# Designing a minibinder for a Hadesarchaea PRC-barrel protein

The target is a PRC-barrel domain-containing protein from a Hadesarchaea archaeon.

Target sequence: MIRGSKILGMEIYNDKARRVGEVKDLMLDEKRGILTGFALETRGPSALCVPFETVKAIGDIVLVAAKET

Starting binder: MSEFDDVKDFMVVVLRRIARRANREGERELARDLFELRRAVKRATDPETLFSLVEESKSISERVRRRLGSETMGPVVGIALNRLREIKARES

A model of the two together, with the target as the first chain:
Amino acid sequence: MIRGSKILGMEIYNDKARRVGEVKDLMLDEKRGILTGFALETRGPSALCVPFETVKAIGDIVLVAAKET
Amino acid sequence: MSEFDDVKDFMVVVLRRIARRANREGERELARDLFELRRAVKRATDPETLFSLVEESKSISERVRRRLGSETMGPVVGIALNRLREIKARES
């Protein structure tokens, strides 16, 4: 269990050691009550989002799976 | 930015975050060791040197897990070593 505010500002890296970005916001599907991912921008389209299903770990940083290839 | 620089930056960021956490939690010796490792990583200019430093960090990874309850170092070390092996293979 982790506070959403603790995740804000975490660096996001993938499993190829490449920086993806920083968690700028938590994206929810308010209709289903689930966390859908992390926003990388404070404004603009939600398409700049890391899907939660790609997250491998959340702790001192956010680790995500690199896209295939 | 080179693949080597990516791995180096990755290690530098992670070590700093965990070292700062160690300080906040009163783990002074662990924090000192993490900052010393981070400085050595920053100075590394070649994949062989960085590989050796990351290998050495395996022992710190266990201390981080035990003293802070953080599971971050294990996967980070694994990722870094895999990338450095790939870089070294291409250079040989």

All structures and outcomes here are computed predictions, not laboratory measurements.

## 1. S70H and T72W

With S70H and T72W, predicted affinity is much lower. In the parent, the best design so far, both loop residues hydrogen-bond to target D60, and T72 also bonds to its backbone. The variant cannot be placed reliably, perhaps because bulky rings fit poorly where small hydroxyl groups served.

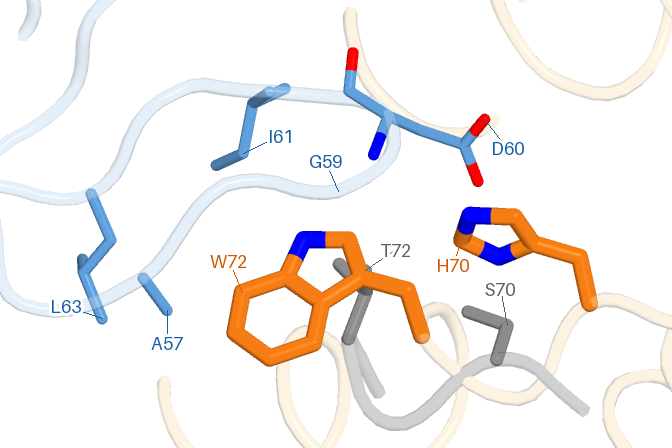
S70H and T72W near target G59, D60 and I61, with old side chains gray, new ones orange and target residues blue. Only one of the repeated predictions is pictured each time, with dashes for its possible hydrogen bonds; the text goes by what most predictions agree on, which may be fewer bonds.

## 2. F10L, V76S and I79L

F10L, V76S and I79L reduce predicted binding. Binder L10 keeps target Y13 but loses A17, and L79 loses target K16. S76 adds hydrogen bonds to target D60, yet binder R21 loses its salt bridge there, and V14 and I18 lose contacts too. The new bonds apparently do not repay these losses from helix 1.

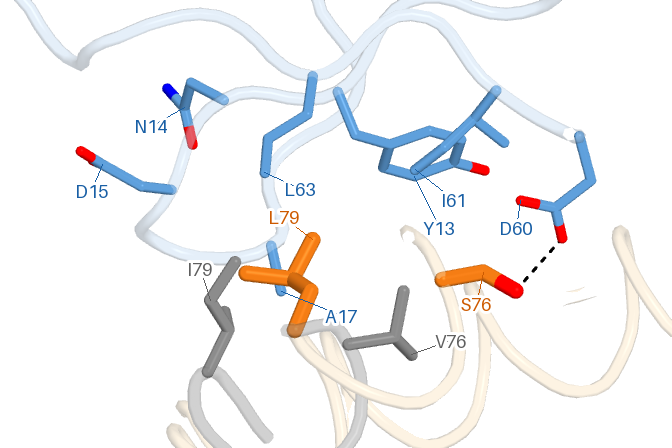
I79L and V76S with target D15, A17, D60, I61 and L63.

## 3. F10E and R17F

Predicted binding falls sharply with F10E and R17F, and the binding mode becomes uncertain. Binder F10 lay against target Y13 and A17, a costly place to bury a charge. R17F also removes a positive charge near target E11 and D60, so either change could be responsible.

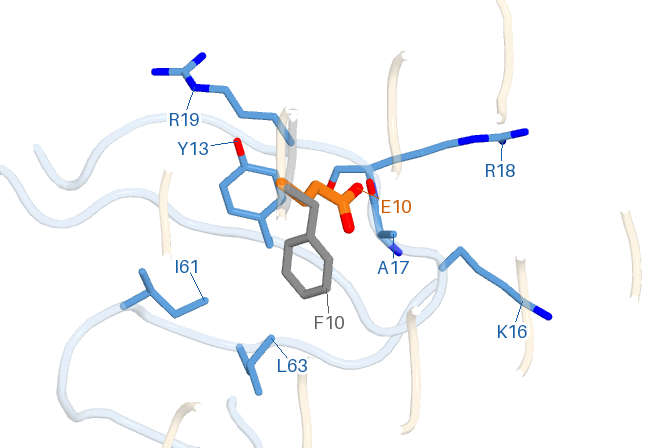
F10E, laid onto the parent's pose, near target Y13, A17 and R18.

## 4. F10I and I18Y

Pairing F10I with I18Y gives far lower predicted affinity. Binder I10 retains target Y13 and A17, and Y18 gains a hydrogen bond to target D60. However, binder S70 and T72 lose their bonds to D60, suggesting that the tyrosine competes with the loop.

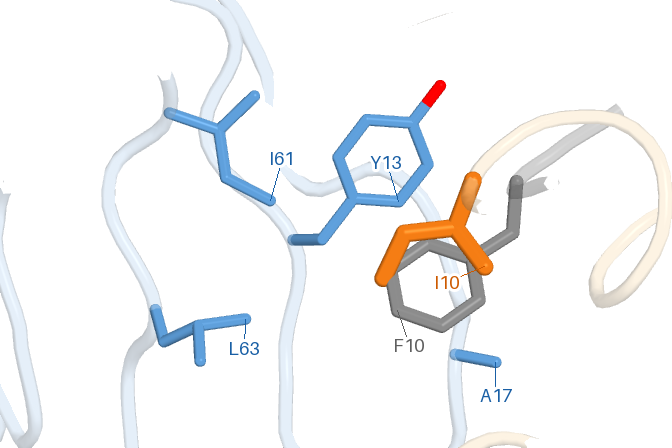
F10I beside target Y13, A17, I61 and L63.

## 5. F10Y, T72N and I79D

F10Y, T72N and I79D greatly reduce predicted binding, leaving no dependable complex. Binder I79, on helix 4, contacted target D15, K16, A17 and L63. Aspartate there would put a charge against nonpolar groups and near another acid, though the other changes may also contribute.

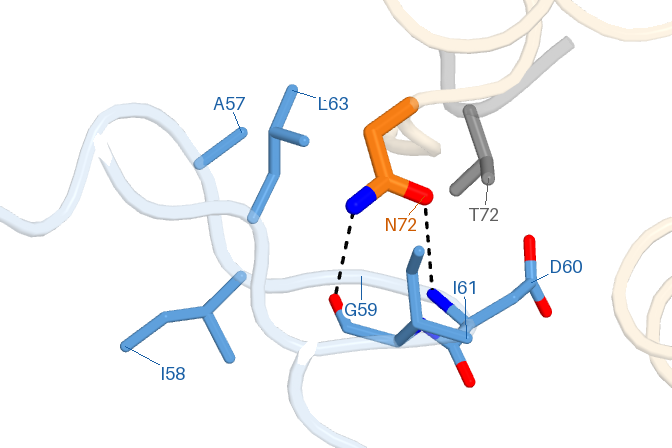
T72N near target I58, G59, D60 and I61.

## 6. I18M and V76Q

For I18M with V76Q, predicted affinity is much lower. In the parent, I18 rests against target D60 and V76 only grazes target I61. Longer side chains may crowd this loop of the target, but the variant's placement is too uncertain to tell.

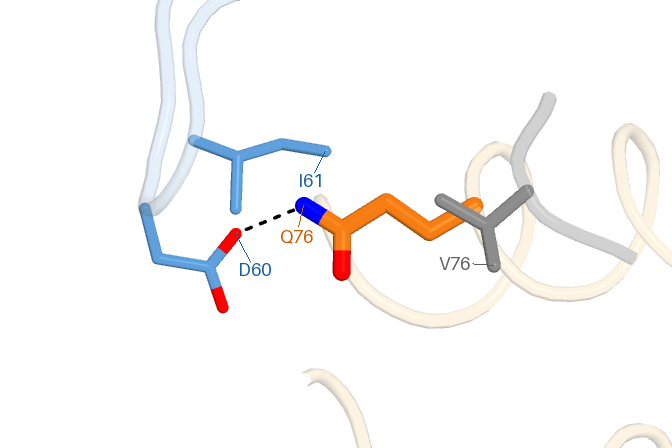
V76Q near target D60 and I61.

## 7. V13F, V14F and V76L

Introducing V13F, V14F and V76L reduces predicted binding steeply. Binder F13 and L76 both reach target I61, but F14 loses the contact valine made there, and T72 loses its bond to the target D60 backbone. The added bulk seems to disturb the fit around I61.

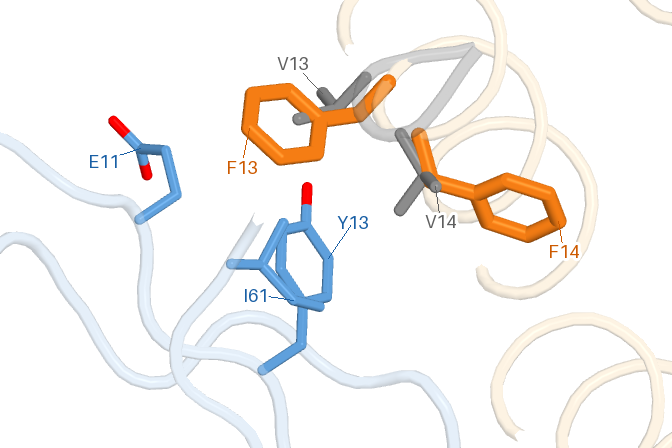
V13F and V14F with target E11, Y13 and I61.

## 8. E3K and I79L

Predicted affinity is far lower after E3K and I79L. Binder E3 lightly brushed target R18; lysine makes no lasting contact and may be repelled. L79 keeps target D15 and A17 but loses K16 and L63. These modest shifts do not fully explain so large a drop.

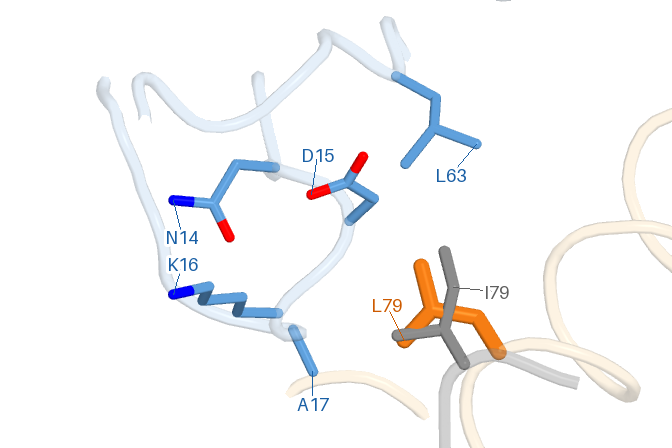
I79L beside target D15, K16, A17 and L63.

## 9. V7G, V14W and R83M

Together, V7G, V14W and R83M leave predicted binding heavily reduced and the docking unresolved. Glycine may weaken helix 1, and tryptophan may not fit where binder V14 met target I61. Methionine also cannot supply the side-chain hydrogen bond from binder R83 to the target K16 backbone.

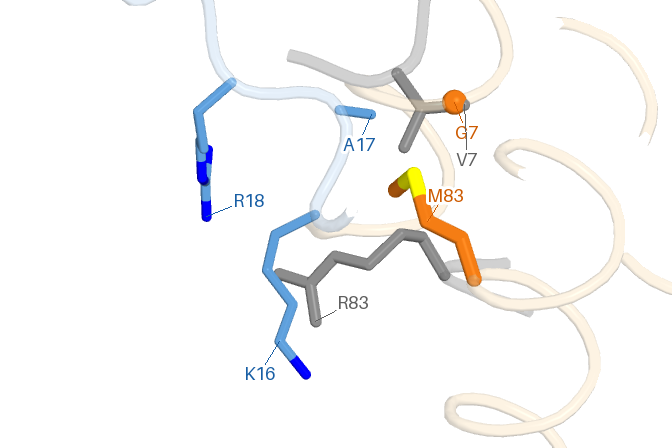
R83M and V7G near target K16, A17 and R18.

## 10. F10M and R83H

F10M and R83H lower predicted affinity. Binder M10 preserves the contacts with target Y13 and A17. H83 still touches target K16 and eases the charge conflict with target R18, but loses the backbone hydrogen bond. That may contribute, as may binder T72's looser fit against target D60.

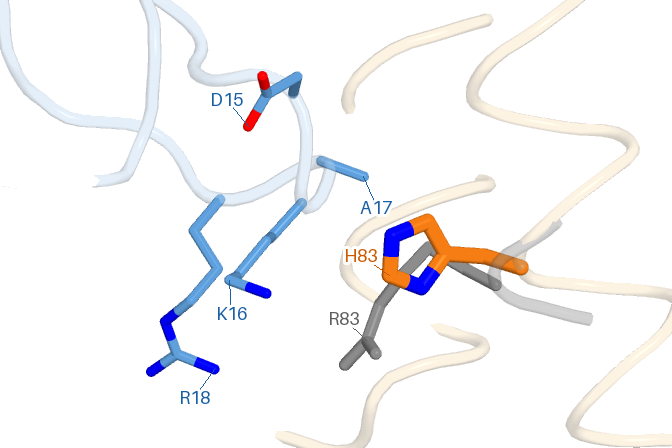
R83H beside target D15, K16, A17 and R18.

## 11. V14Y, T72R and I79K

With V14Y, T72R and I79K, predicted binding is severely reduced and no trustworthy arrangement emerges. Binder position 14 again receives an aromatic ring, and position 72 loses its small hydroxyl side chain. Lysine at 79 might pair with target D15, but would also face target K16 and the nonpolar A17 and L63.

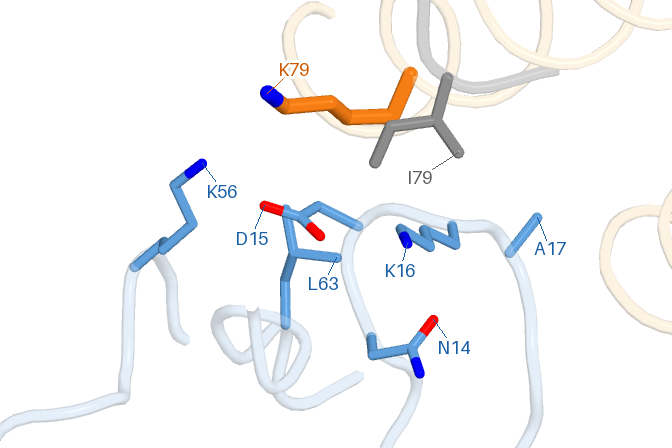
I79K near target D15, K16, A17 and L63.

## 12. D6N and F10V

D6N and F10V improve predicted binding, and this design becomes the parent. Binder N6 trades a salt bridge with target R18 for close contact with A17 and R18, while V10 keeps only target Y13. Binder D9 now touches and hydrogen-bonds to Y13, and binder R17 meets target D60. Helix 1 may be settling differently, though neither change is tested alone.

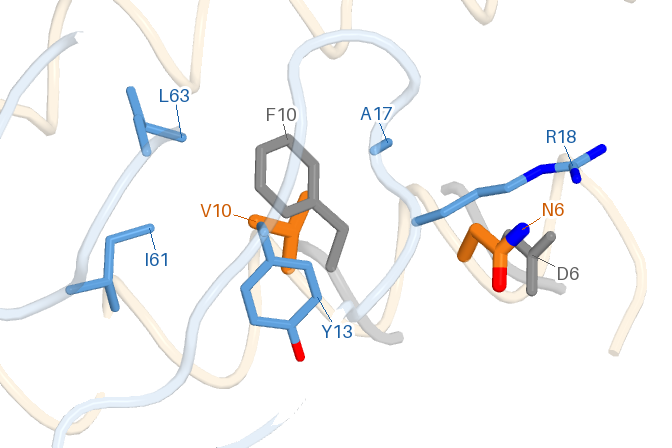
F10V and D6N with target Y13, A17 and R18.

## 13. V14I and R83P

Adding V14I and R83P makes predicted affinity much lower. Binder I14 contacts target I61 just as valine did, whereas P83 loses arginine's contact with target K16. Proline lacks a backbone NH and probably distorts helix 4, making it the likelier cause.

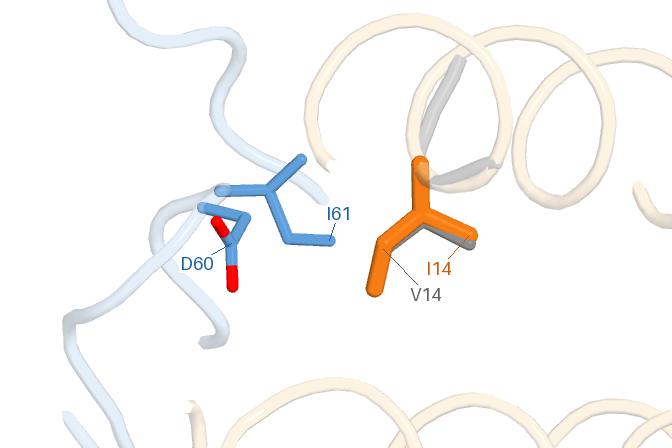
V14I beside target D60 and I61.

## 14. V14I, E29G and N82R

Predicted affinity is higher with V14I, E29G and N82R, and all are carried forward. Binder I14 keeps target I61, and position 29, on helix 2, stays off the interface. Unlike asparagine, R82 reaches the target, hydrogen-bonding to the D15 backbone. That bond is a plausible source of the gain, but it is not isolated. The result also points to proline as the problem in the previous round.

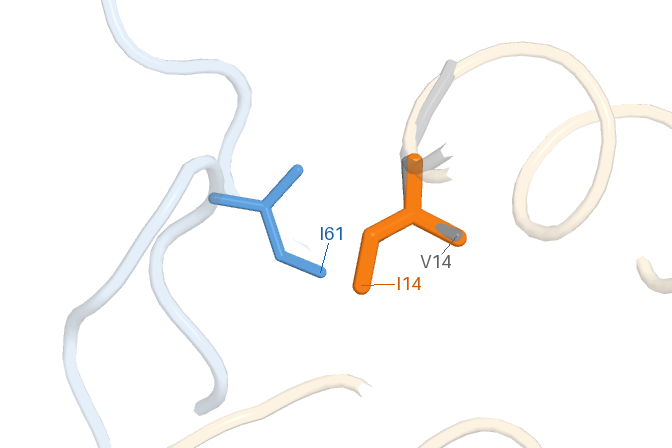
V14I beside target I61.

## 15. V13I and R83I

V13I and R83I leave predicted binding essentially unchanged, so the parent stays. Binder I13 keeps target E11 and Y13, while I79 loses target A17. I83 touches target K16 without placing a positive charge near target R18. In this parent R83 has no hydrogen bond to lose, which may explain the tolerance.

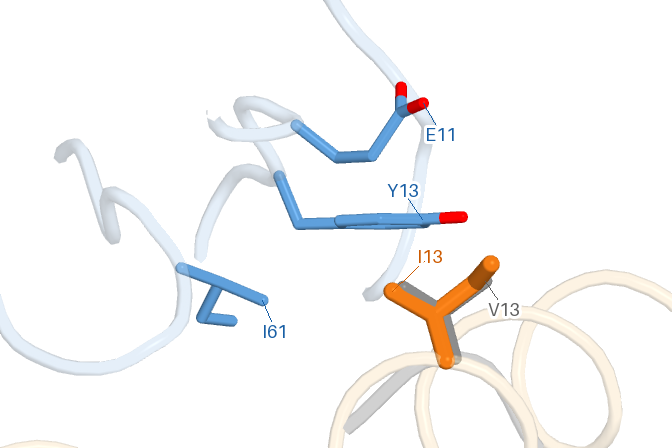
V13I beside target E11, Y13 and I61.

## 16. V13I and E71S

Combining V13I with E71S reduces predicted binding. Binder I13 again keeps its contacts, while the faint contact at loop position 71 moves from target A57 and I58 to G59 and D60. Binder T72 gains a backbone bond to target G59 but loses I61, and binder D9 loses target Y13. Since V13I appeared tolerated before, E71S is the likelier cause.

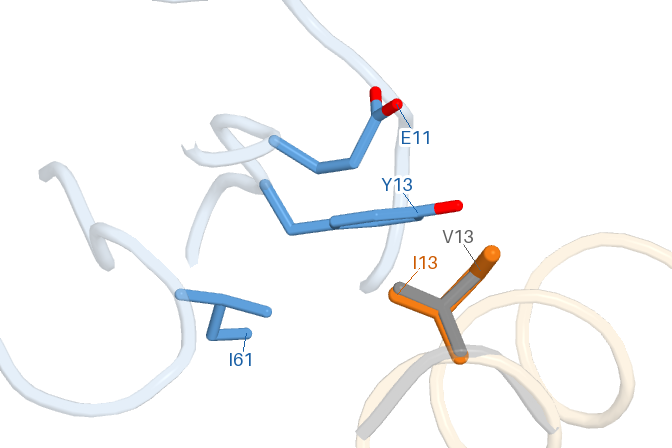
V13I with target E11, Y13 and I61.

## What the predictions favor

The best design comes from round 14 and carries D6N, F10V, V14I, E29G and N82R. Its predicted affinity is higher than the starting binder's, and its interface is modelled with confidence.

Final binder: MSEFDNVKDVMVVILRRIARRANREGERGLARDLFELRRAVKRATDPETLFSLVEESKSISERVRRRLGSETMGPVVGIALRRLREIKARES

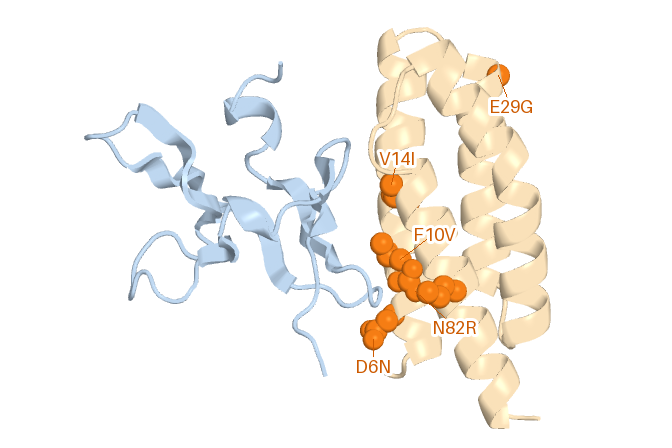
The final complex, with the target pale blue, the binder pale orange and side chains that differ from the start as orange spheres.

On helix 1, the predictions favor compact nonpolar side chains: valine at binder position 10 against target Y13, valine or isoleucine at 13 against E11 and Y13, and isoleucine at 14 against I61. Beside them, binder D9 hydrogen-bonds to target Y13, and a neutral N6 lies against target A17 and R18.

Target D60 is the main polar anchor. Binder R21 forms a salt bridge with it, R17 bonds to its backbone and I18 rests against it. The small, polar T72 fits along the same target loop, bonding to the G59 backbone.

On helix 4, the predictions favor isoleucine at 79 against target D15, A17 and L63, and arginine at 82 to reach the D15 backbone. Position 83 accepts arginine or isoleucine against target K16.

Avoid aromatic rings at binder position 14, replacing T72 or I79, crowding target D60 and putting proline in helix 4. Every round changes several residues, so these preferences are inferences. Extra contacts are no guarantee of higher predicted affinity, especially when they displace existing ones at target D60 or Y13.